# Antibody Fv design against an Actinomycetes Nudix hydrolase domain-containing protein

Target, a Nudix hydrolase domain-containing protein from Actinomycetes: MPTPEFILALRDMIGVHPLWLPGVKAVVTDDGGRLLLVRRADNGRWTVPAGIVEPGEEPAMTAVREVQEETGVIVRVSHLAGVGTTAPVVYPNGDHAQYLDVVMACEYVSGEARVNDDENLEVRWFESDALPELPPLHRRAIEWALDPHARAHFVPEPAGDDH

Starting Fv, numbered sequentially along each chain: VH: QVQLQESGPGLVKPSETLSLTCAVSGYTFNSDDDWGWIRQPPGKGLEWIGSIYYDGEAKYNPSLKSRVTISVDTSKNQFSLKLSSVTAADTAVYYCAGDFANQPPELNWGQGTLVTVSS VL: QSVLTQPPSVSAAPGQKVTISCSGSSSFSDKGFISWYQQLPGTAPKRLIYDNDRRPSGIPDRFSGSKSGTSATLGITGLQTGDEADYYCGTSDSSGIRVFGGGTKLEIK

In silico complex, binder last:
């Protein structure tokens, strides 16, 4: 997903100064319990579809939009799986950001999964008992979304406390 | 500037445990980062040993899995390697390396430390 | 377990062009992304190419990478005597198991 225009406008004003942004992860399951994952072009890792909430957009709208943009798959959101934060990140161009991490559980509706943008190298359905290696926050997103009680999770301890 | 520095004994006796630590400096931690160990026997090629995410989830080369443990100490910004039951075949230069999740995949390598297994 | 096969050595004259091949199993080529590393004598390896064909900052464009099917290639043009080194390809599978090729010694004659 390309950098949203509102981010570019902010960067024109503040340069590389840290931005606190709302991010959404979409955990997509089909009727058979398979999960839809994308392999990122920038680091080669398997992840859930994800993106930034744009002005005027609800996080559920972001989840649906990002899944469609990245994979061509149409989903509906079933529930909020949880909310946390990411660690700070520094992008290659020097931009600093950190994200509110909103996780949406989504159900497959239609479409054939495929690479549908320039940001991913691969899109695939995985059996839930045969998932590839995933970064920790993407593993957390899946665990939250697959909770059979369908309750929203939160992080009870402070994040990023490096004493 | 991200820097990785290996430390530990340069000489280990056969059947004992090789133990190394990698200290990371100059880096803002990302919880999705992946930290690894690679070795190179003298005059030979590179062999990946394993790697670990910041939360403690590790993966290992299947050929070494029964003898290797990698761990992370987030309070010290360090990760470590233990290789048990060593033989002369484990003599190598050992490198630590980092693969940063949300930056260009510049795999930063330490300068390496030679570990000799000899009686 | 994936095996990456490289020629043991290649040679060329200064100013010439060389390619170094890296071949893997079908499961490797379909899903893996290839990195290339240069190791000068007595030094740690340095990444030249990632994601099959991308260069990190500071790597000159005379180094190039490509991947087709089960095979990947590192290209070096305008060879200099300082390019004499060992070159390794590397990849990981979908479960995060990583592997290196056996290495190729580049000799500048």
């Amino acid at each position: 997903m390309p950098t949203p225009e509102f981010i570019l406008a902010l960067r024109d004003m503040i340069g590389v100064h840290p931005l606190w942004l709302p991010g959404v992860k979409a955990v997509v399951t089909d009727d058979g319990g398979r999960l839809l994952l994308v392999r990122r072009a920038d680091n080669g890792r398997w992840t859930v579809p994800a993106g930034i909430v744009e002005p005027g957009e609800e996080p559920a709208m972001t989840a649906v939009r990002e899944v469609q943009e990245e994979t061509g798959v149409i989903v509906r959101v079933s529930h909020l799986a949880g909310v946390g934060t990411t660690a700070p990140v520094v992008y290659p161009n020097g931009d600093h950001a950190q994200y509110l991490d909103v996780v949406m559980a989504c159900e497959y509706v239609s479409g054939e999964a495929r690479v549908n943008d320039d940001e991913n190298l691969e899109v695939r359905w995985f059996e839930s008992d045969a998932l590839p290696e995933l970064p920790p926050l993407h593993r957390r997103a899946i665990e939250w979304a697959l909770d059979p009680h369908a309750r929203a999770h939160f992080v009870p301890e402070p994040a990023g406390d490096d004493h | 500037q991200v820097q990785l520095q290996e430390s530990g004994p340069g000489l280990v006796k056969p059947s004992e445990t090789l133990s190394l630590t990698c200290a990371v400096s100059g880096y803002t931690f990302n919880s999705d980062d992946d930290w690894g160990w690679i070795r190179q026997p003298p005059g030979k090629g590179l062999e990946w040993i394993g790697s670990i995410y910041y939360d403690g989830e590790a993966k290992y080369n299947p050929s070494l899995k029964s003898r290797v443990t990698i761990s992370v100490d987030t309070s010290k910004n360090q990760f470590s390697l233990k290789l048990s039951s060593v033989t002369a075949a484990d003599t190598a230069v050992y490198y630590c390396a980092g693969d940063f999740a949300n930056q260009p995949p510049e795999l930063n390598w330490g300068q390496g430390t030679l570990v000799t297994v000899s009686s | 377990q994936s095996v990456l096969t490289q020629p043991p050595s290649v040679s060329a004259a200064p100013g010439q062009k060389v390619t170094i091949s890296c071949s893997g199993s079908s499961s490797f080529s379909d899903k893996g992304f290839i990195s290339w590393y240069q190791q000068l004598p007595g030094t740690a390896p340095k990444r030249l190419i990632y994601d099959n064909d991308r260069r990190p900052s500071g790597i000159p464009d005379r180094f190039s990478g490509s991947k087709s099917g089960t095979s990947a290639t590192l290209g070096i043009t305008g060879l200099q005597t300082g390019d004499e080194a060992d070159y390794y390809c590397g990849t990981s599978d979908s479960s995060g198991i990583r592997v290196f090729g056996g290495g190729t010694k580049l000799e500048i004659k």

All structures and mutation effects were computed, and none was measured experimentally.

## Trial 1

Heavy Asn102 to Trp (CDR-H3) with light Phe33 to Leu (CDR-L1) was expected to reduce affinity. In the parent sequence, the asparagine lay against target Val89 and the phenylalanine against target Arg39 and Gly44. The variant could not be placed reliably on the target, so contacts could not explain the result.

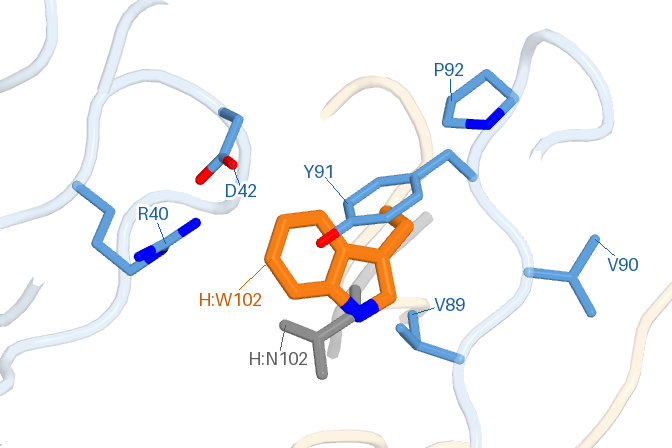
Heavy Asn102 to Trp near target Arg40, Val89 and Tyr91, with the old side chain gray, the new one orange and target residues blue. Here and below, any dashes link polar atoms that lie close in one sampled model; the text goes by what most predictions agree on, which may be fewer bonds.

## Trial 2

Heavy Asn102 to Trp, heavy Gln103 to Asn and light Phe33 to Tyr gave a large predicted gain and were carried forward. The binder shifted, setting the tryptophan against target Asn43, Gly44 and Leu121. The tyrosine kept a ring on target Arg39 and added a hydrogen bond to target Glu122. The broader packing and added hydroxyl may have outweighed losing the glutamine's hydrogen bond to the target Val90 backbone.

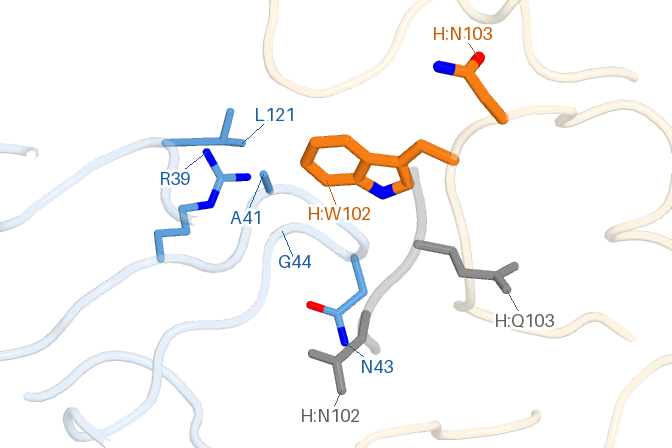
Heavy Asn102 to Trp and Gln103 to Asn near target Asn43, Gly44 and Leu121, with the old binder overlaid on the new pose.

## Trial 3

Predicted binding was weaker with light Gly32 to Tyr (CDR-L1) and light Asp51 to Asn (CDR-L2). The tyrosine found no lasting contact. The neutral asparagine touched target Leu121 and replaced a salt bridge to target Arg39 with a hydrogen bond. As the binder shifted, heavy Asp34 lost its salt bridge to target Arg45, so reduced charge pairing may have mattered here.

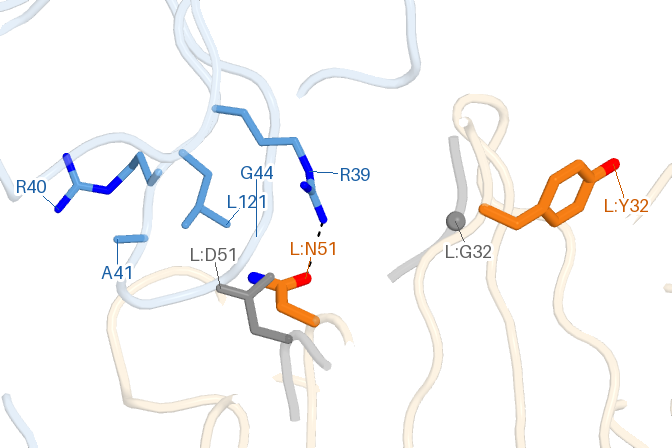
Light Asp51 to Asn and Gly32 to Tyr near target Arg39 and Leu121, overlaid on the new pose.

## Trial 4

Heavy Glu57 to Trp (CDR-H2) with light Gly32 to Tyr was expected to enhance affinity, and both joined the parent sequence. The glutamate's salt bridge to target Arg139 gave way to tryptophan packing against target Glu133 and Arg139. An indole can cover the aliphatic parts of such charged side chains. This seemed the likelier source of the gain, since the tyrosine again had no stable contact.

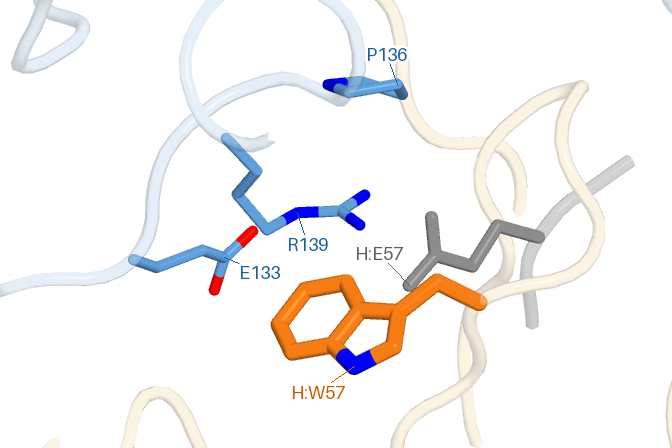
Heavy Glu57 to Trp beside target Glu133, Pro136 and Arg139.

## Trial 5

Heavy Asp34 to Trp (CDR-H1) and light Asp30 to Ser (CDR-L1) produced a large predicted loss. The aspartates had formed salt bridges with target Arg45 and Arg124, respectively. No reliable complex emerged, possibly because of the lost charges or the tryptophan's bulk.

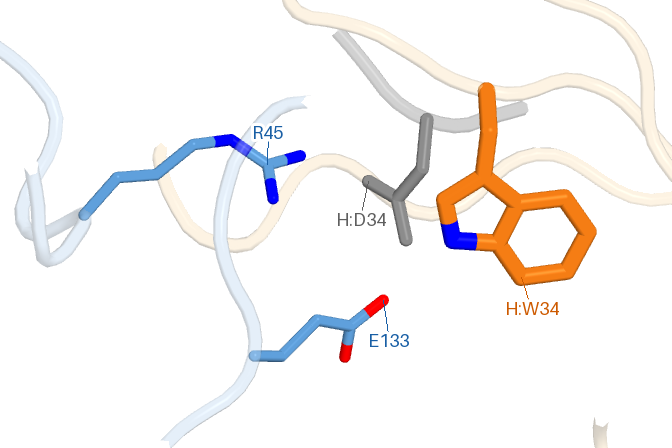
Heavy Asp34 to Trp beside target Arg45 and Glu133.

## Trial 6

Heavy Asp99 to Ser and Ala101 to Trp (both CDR-H3), with light Tyr33 to Leu, left predicted binding about unchanged and were not kept. The serine gave up a salt bridge to target Arg45, while the tryptophan retained alanine's contact with that arginine and added target Asn43. The leucine traded target Arg39 and Glu122 for Asn43 and Leu121. New packing in the shifted pose may have balanced the lost interactions.

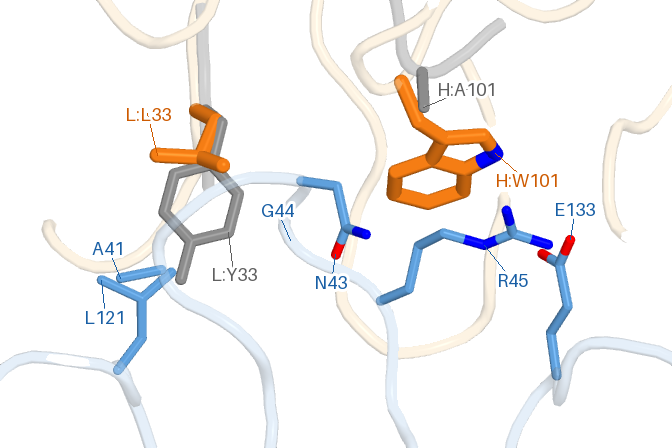
Light Tyr33 to Leu and heavy Ala101 to Trp near target Asn43, Arg45 and Leu121, overlaid on the new pose.

## Trial 7

The predicted effect of heavy Tyr54 to Gln and Trp57 to Tyr (both CDR-H2), with light Arg54 to Val (CDR-L2), was negative. The new tyrosine still met target Arg139 but no longer covered target Glu133, suggesting that the larger ring fitted better. The other mutated positions had at most glancing contact before and after.

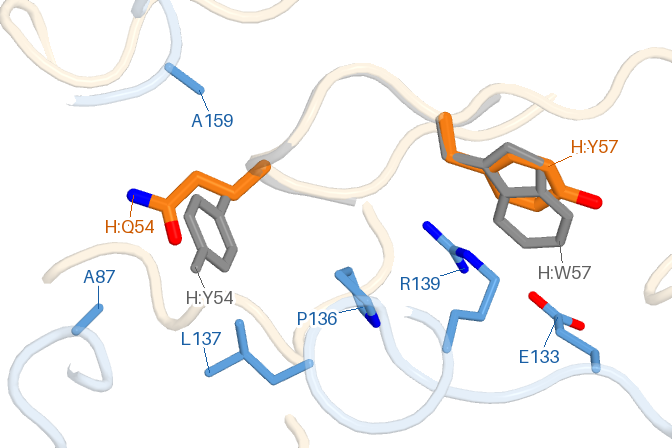
Heavy Trp57 to Tyr and Tyr54 to Gln near target Ala87, Glu133 and Arg139.

## Trial 8

Heavy Ala101 to Trp with light Asp51 to Asn was expected to hurt. The new tryptophan reached beyond target Arg45 to Arg40, Asn43, Thr47 and Pro135, while heavy Trp102 moved from its previous partners to target Val89. The asparagine exchanged a salt bridge to target Arg39 for a hydrogen bond to the target Ala41 backbone. The extra packing apparently did not pay for the rearrangement.

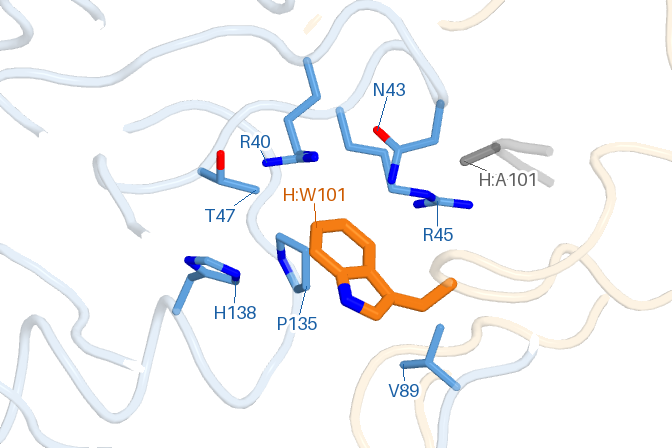
Heavy Ala101 to Trp among target Arg40, Asn43, Arg45 and Pro135, overlaid on the new pose.

## Trial 9

With heavy Ala101 to Trp and light Asp93 to Ser (CDR-L3), predicted binding was much weaker. Neither new residue held a target contact, although the alanine had rested on target Arg45. Heavy Tyr53 lost its hydrogen bond to that arginine, and heavy Trp102 left target Leu121. The added bulk may have disturbed neighbouring residues.

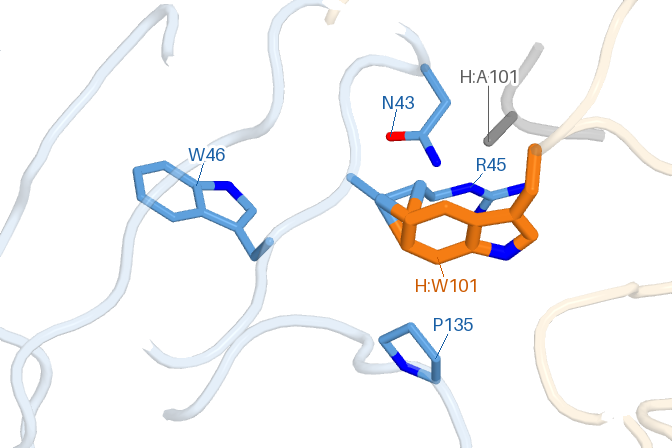
Heavy Ala101 to Trp near target Asn43, Arg45 and Trp46, overlaid on the new pose.

## Trial 10

Heavy Tyr27 to Arg and Ser31 to Asn, both in CDR-H1, gave a predicted loss. Position 27 had no steady contact in either form. Where the serine had only grazed the surface, the asparagine hydrogen-bonded to the target Ala87 backbone and met target Leu137. This perhaps failed to offset heavy Asp34 losing target Arg45 and heavy Trp102 losing target Gly44 and Leu121.

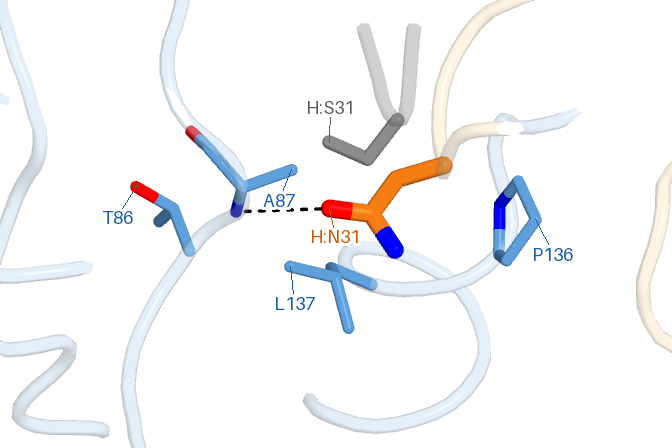
Heavy Ser31 to Asn beside target Ala87 and Leu137.

## Trial 11

Heavy Trp57 to Glu and Trp102 to Phe were expected to reduce affinity sharply. The glutamate regained its salt bridge to target Arg139 but lacked the indole's packing. The phenylalanine sat on target Val89, Tyr91 and Pro92 instead of Asn43, Gly44 and Leu121, and heavy Asp34 and Tyr53 lost their bonds to target Arg45. Either tryptophan, or both, may have been important.

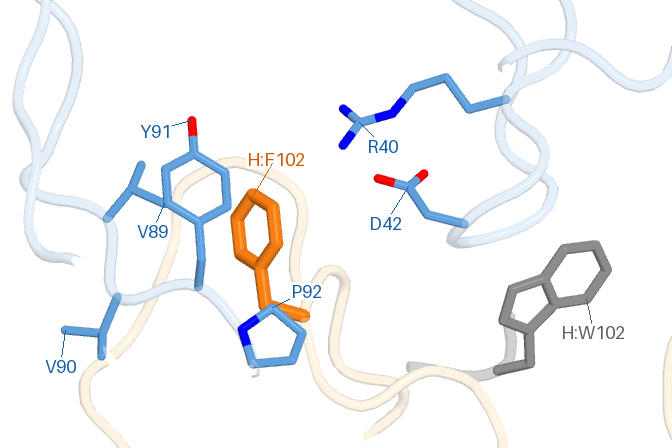
Heavy Trp102 to Phe near target Val89, Tyr91 and Pro92, overlaid on the new pose.

## Trial 12

For heavy Asp99 to Glu and Trp102 to His, the predicted effect was strongly negative. Despite keeping the charge, the longer glutamate made a backbone hydrogen bond to target Arg45 in place of the salt bridge. Heavy Asp34 and Tyr53 also lost their bonds to that arginine. The histidine touched only target Tyr91, and its small polar ring probably buried less surface than the indole.

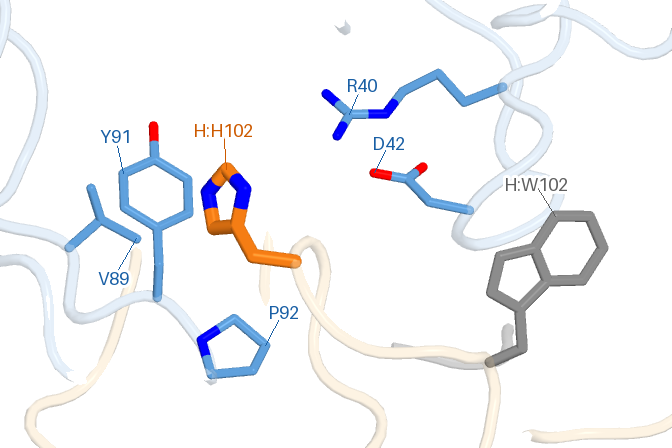
Heavy Trp102 to His near target Val89 and Tyr91, overlaid on the new pose.

## Trial 13

Heavy Tyr53 to Arg (CDR-H2), Asp99 to Ile and Asn103 to Ser brought a large predicted loss. The tyrosine had hydrogen-bonded to target Arg45 and Glu133 while lying against target Pro135 and Pro136. In a different pose, the new arginine touched target Pro136 but sat close to target Arg140, where repulsion was plausible. The isoleucine could not keep the salt bridge to target Arg45, and the serine lost the asparagine's faint contacts.

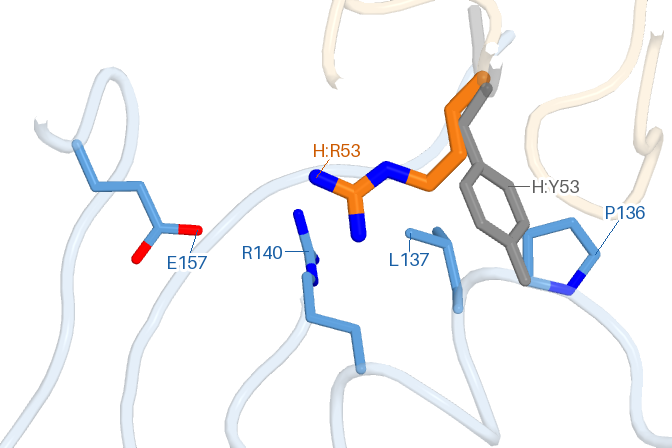
Heavy Tyr53 to Arg near target Pro136 and Arg140, overlaid on the new pose.

## Trial 14

Heavy Asp32 to His (CDR-H1), heavy Tyr53 to Glu and light Gly96 to Leu (CDR-L3) were expected to hurt greatly. The aspartate had made a backbone hydrogen bond to target Arg45 and touched target Pro135, and the glycine had skimmed target Glu133. Replacing the tyrosine ring with an acid beside that glutamate was plausibly unfavourable, but the modelled complex was too uncertain to tell.

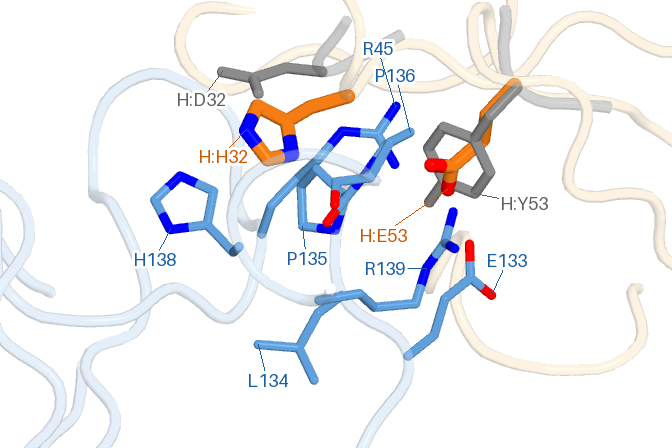
Heavy Tyr53 to Glu and Asp32 to His near target Arg45, Glu133 and Pro135, with the variant overlaid on the earlier pose.

## Trial 15

Predicted binding was far weaker after heavy Trp57 to Glu and light Asp30 to Glu. Heavy Glu57 paired with target Arg139 but left target Glu133 uncovered, and lengthening the light-chain acid broke its salt bridge to target Arg124. Heavy Tyr53 also lost target Arg45, and heavy Trp102 lost target Leu121. As in trial 11, a salt bridge seemed a poor substitute for the indole, though neither trial isolated that change.

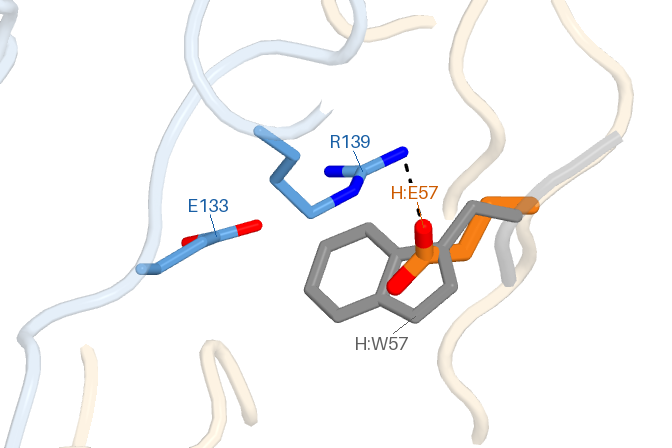
Heavy Trp57 to Glu beside target Glu133 and Arg139.

## Trial 16

Heavy Ser31 to Arg and Asp33 to Glu, both in CDR-H1, led to a large predicted loss. Both positions only brushed the target before and after, so the effect was probably indirect. The binder shifted, separating heavy Trp102 from target Gly44 and Leu121, and light Tyr33 from target Arg39.

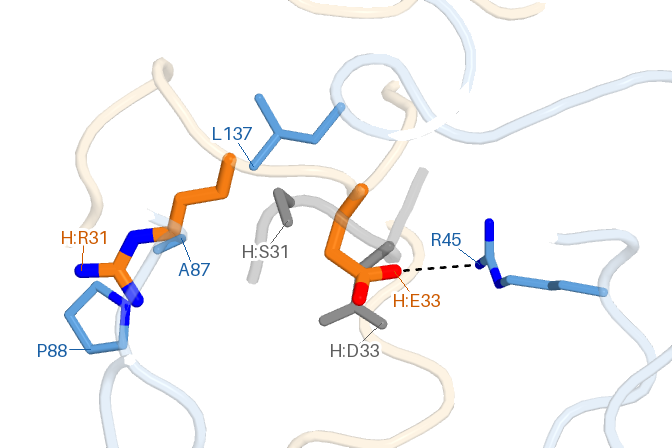
Heavy Ser31 to Arg and Asp33 to Glu near target Arg45, Ala87 and Leu137.

## Trial 17

Heavy Leu107 to Lys (CDR-H3), light Tyr33 to Leu and light Asp51 to Asn were expected to help and were kept. The leucine left target Arg39 and Glu122 for Asn43, Gly44 and Leu121, while heavy Trp102 moved onto target Arg40 in a shifted pose. The asparagine swapped the salt bridge to target Arg39 for a hydrogen bond to the target Asp42 backbone. Heavy position 107 had no stable contact either way. Neither light-chain mutation had been part of a gain before, so their value probably depended on the surrounding sequence.

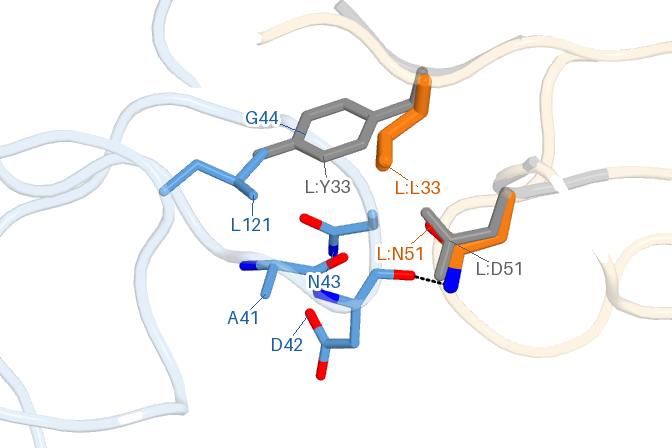
Light Tyr33 to Leu and Asp51 to Asn near target Asp42, Asn43 and Leu121, overlaid on the new pose.

## Final design

Trial 17 gave the best design, with much stronger predicted binding than the start: VH: QVQLQESGPGLVKPSETLSLTCAVSGYTFNSDDDWGWIRQPPGKGLEWIGSIYYDGWAKYNPSLKSRVTISVDTSKNQFSLKLSSVTAADTAVYYCAGDFAWNPPEKNWGQGTLVTVSS VL: QSVLTQPPSVSAAPGQKVTISCSGSSSFSDKYLISWYQQLPGTAPKRLIYNNDRRPSGIPDRFSGSKSGTSATLGITGLQTGDEADYYCGTSDSSGIRVFGGGTKLEIK

It carried heavy Glu57 to Trp, Asn102 to Trp, Gln103 to Asn and Leu107 to Lys, plus light Gly32 to Tyr, Phe33 to Leu and Asp51 to Asn. Its interface was modelled with confidence.

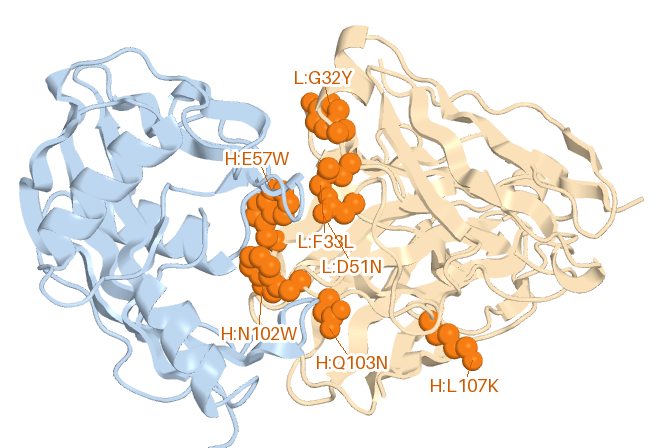
The final complex, with the target pale blue, the binder pale orange and side chains that differ from the start as orange spheres.

## What the predictions favoured

Because mutations were tested in groups, these preferences are inferences. Around target Glu133 to Arg139, the predictions favoured aromatics supported by complementary charges. Heavy Tyr53 lay against target Glu133, Pro135 and Pro136, and heavy Trp57 spanned target Glu133 and Arg139. Heavy Asp55 paired with target Arg139, while heavy Lys59 and light Arg98 paired with target Glu133.

Around target Arg39 to Arg45, they favoured packing and backbone hydrogen bonds. Tryptophan was preferred at heavy 102 and ended against target Arg40, Val89 and Tyr91. A nonpolar leucine at light 33 covered target Asn43, Gly44 and Leu121, in combination with an amide at light 51 that bonded to the target Asp42 backbone. Heavy Asp32 and Asp99 made backbone hydrogen bonds to target Arg45, as light Lys31 did to target Arg39.

The predictions argued against a charged residue at heavy 53, smaller side chains at heavy 57 or 102, bulkier ones at heavy 31 to 34, and replacing light Asp30. Tryptophan at heavy 101 was never part of a predicted gain, even when it added contacts.